# Designing a nanobody against a cytidine deaminase

Target, cytidine deaminase from Methanospirillum lacunae: MPDQVSIEAQNNSYCPYSHFKVGAALLTANGAVFTGANVENVIYGSSVTAAEVAVYKAVSEGEQTFSAIAVMSSGGDFAYPCGSDRQKISEFGLDTRVVVSNGSEMKVTTIRDLLPNSFGPTDLA

Starting nanobody: QVQLVESGGGLVRPGGSLRLSCAASGSTSGLFLMGWYRQAPGKQRELVARIFIDGVPEYADSVKGRFTISRDNAKNAVYLQMNSLKPEDTAVYYCNAFGVGRRYYIYWGQGTQVTVSS

Here is the predicted structure of the unmutated complex.
Amino acid sequence: MPDQVSIEAQNNSYCPYSHFKVGAALLTANGAVFTGANVENVIYGSSVTAAEVAVYKAVSEGEQTFSAIAVMSSGGDFAYPCGSDRQKISEFGLDTRVVVSNGSEMKVTTIRDLLPNSFGPTDLA
Amino acid sequence: QVQLVESGGGLVRPGGSLRLSCAASGSTSGLFLMGWYRQAPGKQRELVARIFIDGVPEYADSVKGRFTISRDNAKNAVYLQMNSLKPEDTAVYYCNAFGVGRRYYIYWGQGTQVTVSS
């Protein structure tokens, strides 16, 4: 048994264009952890985010219930999941926690809070 | 850089209770999640209970209603109150913590034996 394990998903990023390394760790309800790192493409629409990688790994292994996703960057800014990633994570529940860190601070929220309760426009209807 | 030390294991009769404690030391400010896993001989390690920094707990189905997890963020400690113990709860119980900073980190304790037997 390891006394301590450090999982450094950011070390496996492919980001030659932005130079912005992002790592993700997805915690499932049964205690599993699935990691991801961003993989950029010269055509940015073909890039995948660290969060996408982690979610896709989990789902492809049969894990569809999530407790939290942590997203980390070394750039001093918080790397919140983008709107597309928020939607992908929300497919599996709005109460999934989102933990973001910029290397010195940690913030905790939920997918519910990060998706604009986009029913806010429906509230206007 | 985080050390986890468990205590409180032991031998107890079926229906009895134990309270496990785990203290974290070192660079503990980023411990988002703390909890307990267990491993019985010949079986895979399984989640028992965990508790987020905001105090919200999660439990394995097999222990719901019998086990209660709590944490003291000021002391960087996590506790597992185990009531109505059954022989199938016999295992080594490992403290676990998930840290988030520039990277994410998973820490494990050395384990404490819990034996439920007549």

The site spans the target's N-terminal segment (M1 to Q10), a largely hydrophobic strand surface (A25, L27, M72, M106), and polar S67 and R97. The nanobody's CDR3 runs along the N-terminal segment, CDR1 meets the hydrophobic surface, and CDR2 faces the polar pair.

Numbering is sequential along each chain rather than by an antibody scheme, and residues are the nanobody's unless marked as the target's. All structures and outcomes here are computed, not measured.

## 1. I53P and Y107F

Problem: How does the starting design fare with I53P in CDR2 and Y107F in CDR3?

Solution: It ranks lower, so both mutations are dropped. I53 only grazes target M106 and V108, as Y107 does target Q4 and V5. The mutant cannot be placed reliably, so contacts offer no explanation. Proline may distort CDR2, but its effect is not isolated.

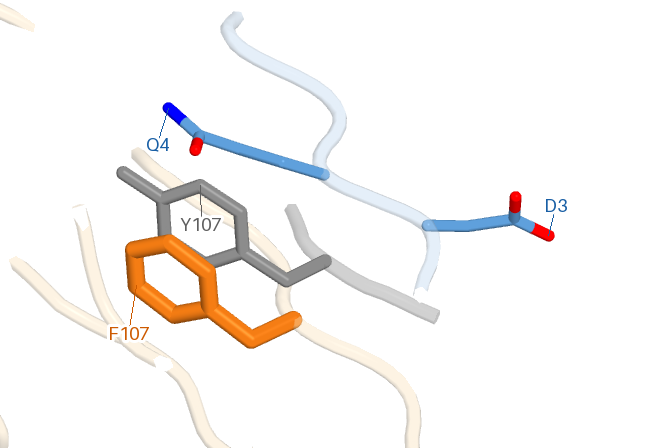
Y107F beside target D3 and Q4, with the old side chain gray, the new one orange and target residues blue. Only one of the repeated predictions is pictured each time, with dashes for its possible hydrogen bonds; only those that persist from model to model count as bonds in the text.

## 2. E58T

Problem: What does E58T in CDR2 do to the starting design?

Solution: It is predicted to be deleterious and is discarded. Glutamate hydrogen-bonds to target S67, whereas threonine makes no lasting contact, plausibly because it is shorter and uncharged.

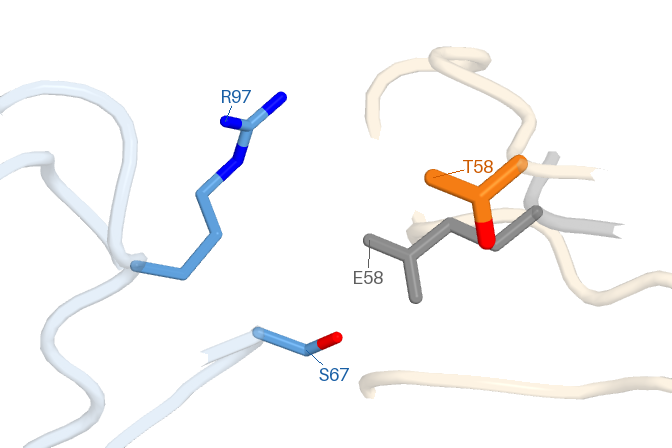
E58T with target S67 and R97.

## 3. L33V and Y105W

Problem: How do L33V in CDR1 and Y105W in CDR3 compare with the start?

Solution: The design ranks higher and becomes the best design so far. Position 33 still brushes target L27, and tryptophan, like tyrosine, rests against target S6. Framework Y37 gains packing against target G31, while V56 leaves target R97. These shifts do not single out either mutation.

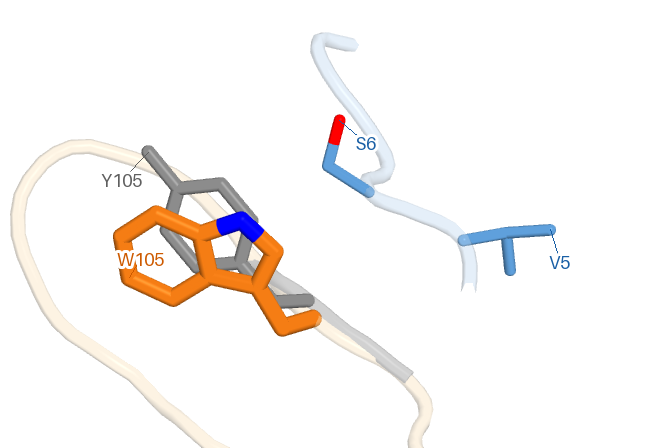
Y105W with target V5 and S6.

## 4. Y104F

Problem: What happens when Y104F removes a hydroxyl from CDR3?

Solution: The mutation is predicted to stabilize the complex and is kept. In the preceding design, Y104 only skims target S6 and I7. Phenylalanine forms a backbone hydrogen bond with target I7 and nestles among target I7, A9, G23, A24, A25, A70 and M72. Tyrosine occupies this pocket in the starting model, so it can fit, but the nonpolar lining probably prefers a ring without a hydroxyl.

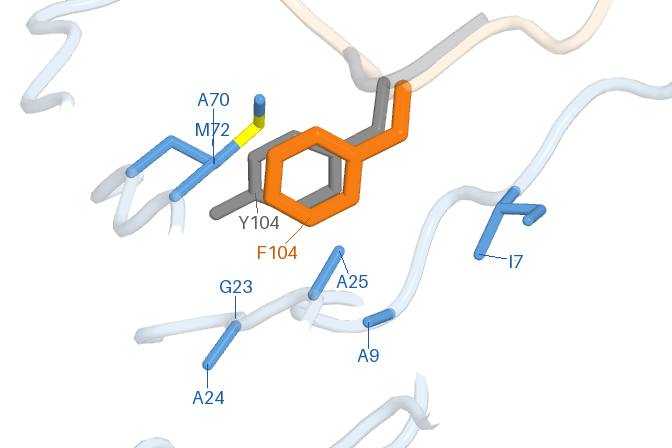
Y104F with target I7, A9, A25, A70 and M72.

## 5. F104G

Problem: What follows from F104G at the same position?

Solution: The design underperforms in silico, so F104 stays. Glycine loses the pocket packing and the backbone bond, merely brushing target S6, I7 and E8. It likely leaves a cavity and loosens the loop.

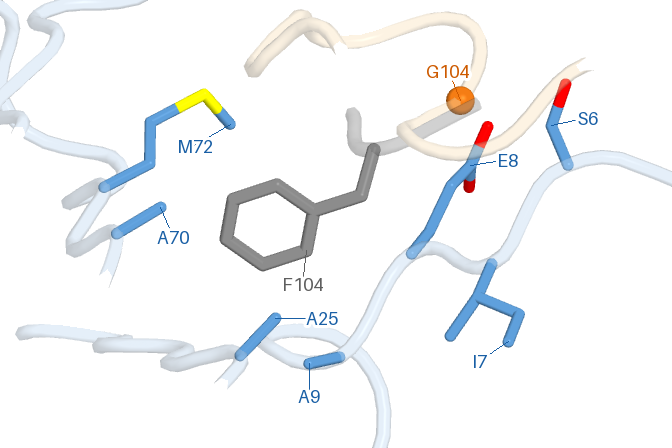
F104G with target I7, A9, A25, A70 and M72.

## 6. E58Q and Y107L

Problem: Where does a design with E58Q in CDR2 and Y107L in CDR3 rank?

Solution: It ranks below the best design so far and is set aside. Glutamine keeps the hydrogen bond to target S67 but loses the salt bridge that E58 now makes with target R97. Leucine preserves contact with target Q4. The missing charge is a plausible cause, although framework contacts with target N30 and G31 also disappear.

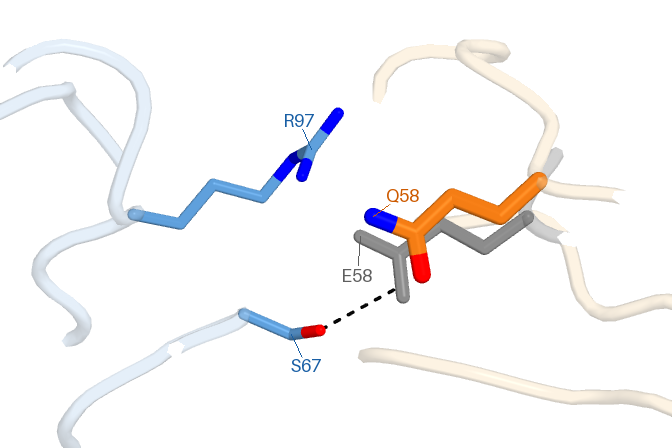
E58Q with target S67 and R97.

## 7. F98V and R102Q

Problem: What is the effect of F98V and R102Q, both in CDR3?

Solution: The pair is predicted to be neutral and is not adopted. Valine gives up the ring's packing against target A25 and L27, while F32 and F104 pick up target L27, perhaps compensating. Position 102 still touches target G103 and bonds to target Q10 through its backbone, which does not require arginine.

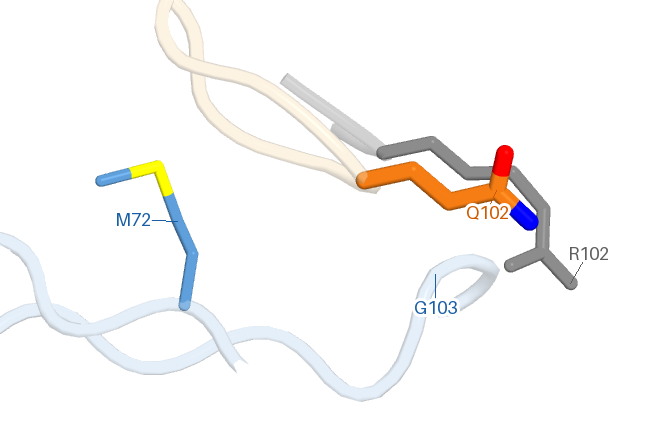
R102Q with target M72 and G103.

## 8. F98Q

Problem: How does F98Q fare alone?

Solution: It is predicted to be beneficial and carries forward. Phenylalanine lies against target A25 and L27, whereas glutamine only grazes target L27 and V33. Meanwhile F32 shifts onto target L27 and A70, and F52 also reaches target L27. Repacking may help, but the F98V design also repacks without gain, so contacts explain this only partly.

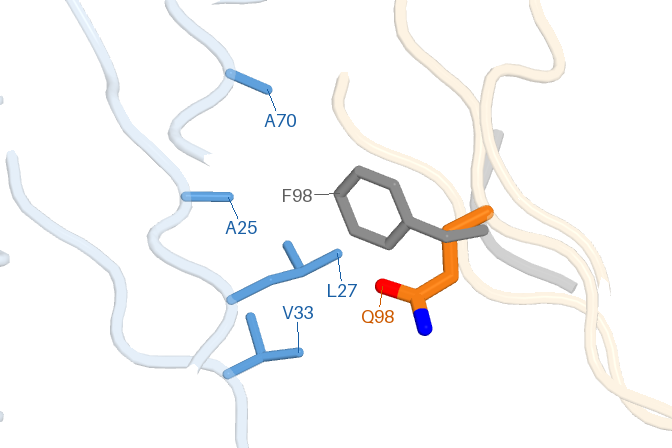
F98Q with target A25, L27, V33 and A70.

## 9. E58R

Problem: What does reversing a CDR2 charge with E58R do?

Solution: It is predicted to destabilize the complex, and E58 remains. Arginine loses both the hydrogen bond to target S67 and the salt bridge to target R97, scarcely reaching target A29. The two arginines probably repel each other.

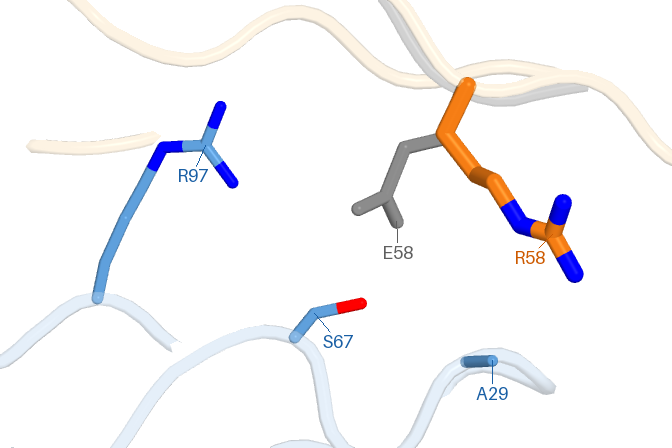
E58R with target A29, S67 and R97.

## 10. E58L

Problem: How does a hydrophobic replacement, E58L, compare?

Solution: This design ranks lower and is dropped. Leucine settles against target A29, but that contact apparently cannot replace glutamate's polar bonds to target S67 and R97.

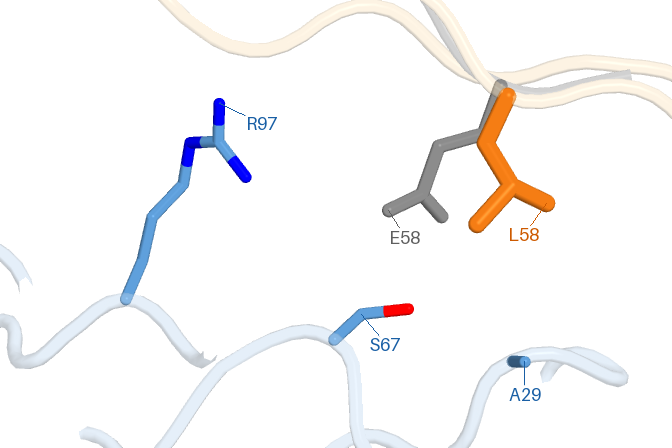
E58L with target A29, S67 and R97.

## 11. W105F

Problem: What changes with the smaller ring of W105F in CDR3?

Solution: The ranking is about the same, so W105 stays. Tryptophan contacts target Q4 and S6, and phenylalanine retains only the latter, suggesting that the extra ring surface adds little.

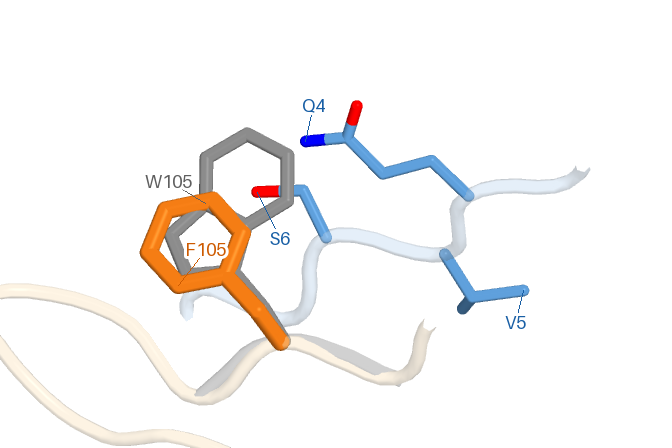
W105F with target Q4, V5 and S6.

## 12. G30A and E58D

Problem: How do G30A in CDR1 and E58D in CDR2 fare together?

Solution: They are predicted to be neutral, and neither is kept. Position 30 remains at the fringe of target M106. Aspartate holds the hydrogen bond to target S67 without the salt bridge to target R97. Unlike glutamine, it stays negative, so charge near that arginine may suffice, though both comparisons involve a second mutation.

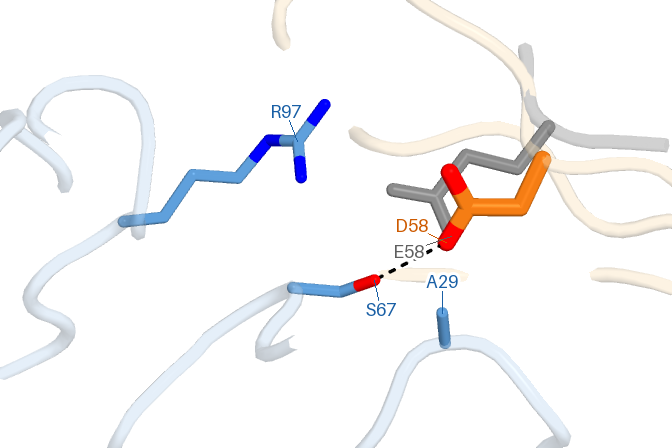
E58D with target A29, S67 and R97.

## 13. R50Y and F104I

Problem: What results from R50Y in CDR2 with F104I in CDR3?

Solution: The pair underperforms in silico and is discarded. Tyrosine trades hydrogen bonds to target S67 and the target T28 backbone for packing against target L27 and G31. Isoleucine keeps the backbone bond and stays in the pocket, but loses packing against target I7, L27 and V33. It may fill the space less well than a ring, although either mutation could be responsible.

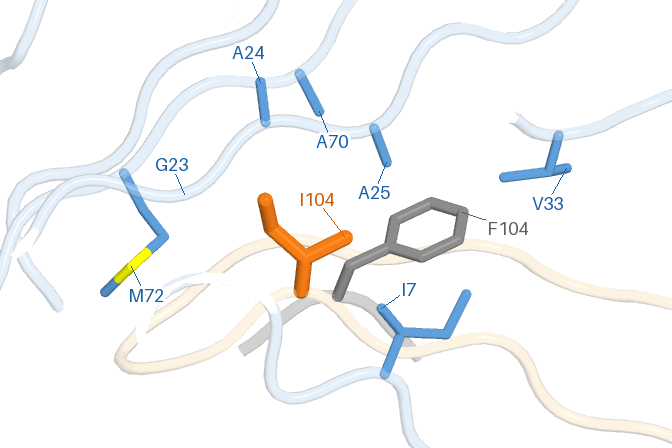
F104I with target I7, A25, V33, A70 and M72.

## 14. R50N and W105T

Problem: What results from R50N in CDR2 with W105T in CDR3?

Solution: The pair outperforms the best design so far in silico, and both mutations are kept. Asparagine gives up arginine's hydrogen bonds and hardly meets target L27. Threonine leaves target Q4 but adds a hydrogen bond to its packing against target S6, while framework R45 and Y94 gain contact with target P2. A small hydroxyl-bearing residue plausibly suits the neighboring serine, but the credit cannot be divided.

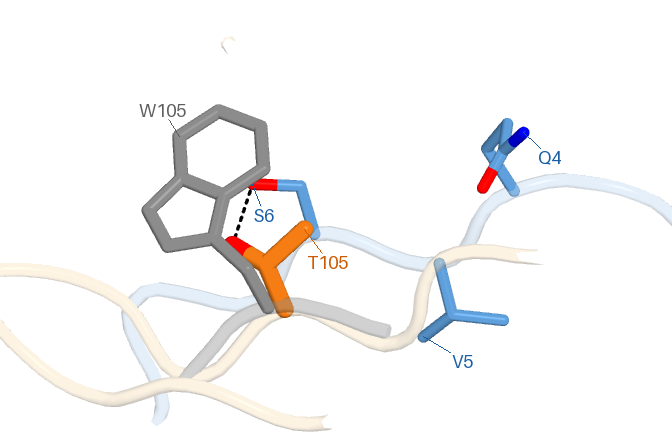
W105T with target Q4, V5 and S6.

## 15. L31N and F52L

Problem: How does the design respond to L31N in CDR1 and F52L in CDR2?

Solution: It ranks far lower, and both mutations are rejected. Position 31 only grazes target M106 either way. F52 spans target L27, S67 and R97, whereas leucine retains only the last. D54 packing and the E58 salt bridge to target R97 also vanish. The ring may organize this patch, though L31N could contribute to the drop.

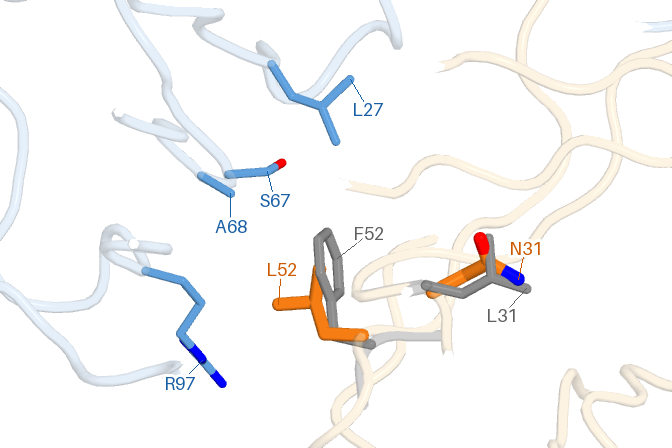
F52L and L31N with target L27, S67, A68 and R97.

## What the target wants

The best design overall carries L33V, R50N, F98Q, Y104F and Y105T. It ranks far higher than the start, and its interface is predicted with confidence.

Final nanobody: QVQLVESGGGLVRPGGSLRLSCAASGSTSGLFVMGWYRQAPGKQRELVANIFIDGVPEYADSVKGRFTISRDNAKNAVYLQMNSLKPEDTAVYYCNAQGVGRRFTIYWGQGTQVTVSS

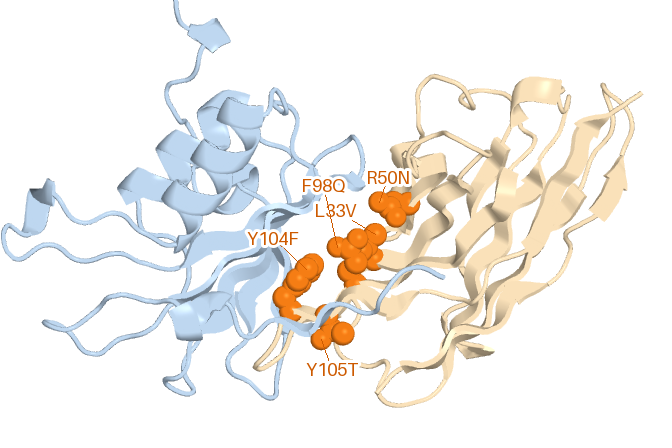
The final complex, with the target pale blue, the nanobody pale orange and side chains that differ from the start as orange spheres.

In CDR3, the predictions favor phenylalanine at 104, against target A25, V33 and M72, with the backbones of F104 and I106 pairing with target I7 and V5. They prefer glutamine to phenylalanine at 98. Position 105 needs no ring: threonine bonded to target S6 is favored together with N50.

In CDR2, they favor an acidic residue at 58, near target S67 and R97, and probably an aromatic ring at 52. D54 adds a modelled salt bridge to target R97, and F32 and V100 cover hydrophobic surface, although none of these three is tested by mutation.

The predictions argue against glycine at 104 and uncharged or positive residues at 58. With less certainty, because the mutations come in pairs, they also disfavor tyrosine at 50, leucine at 52, proline at 53 and isoleucine at 104.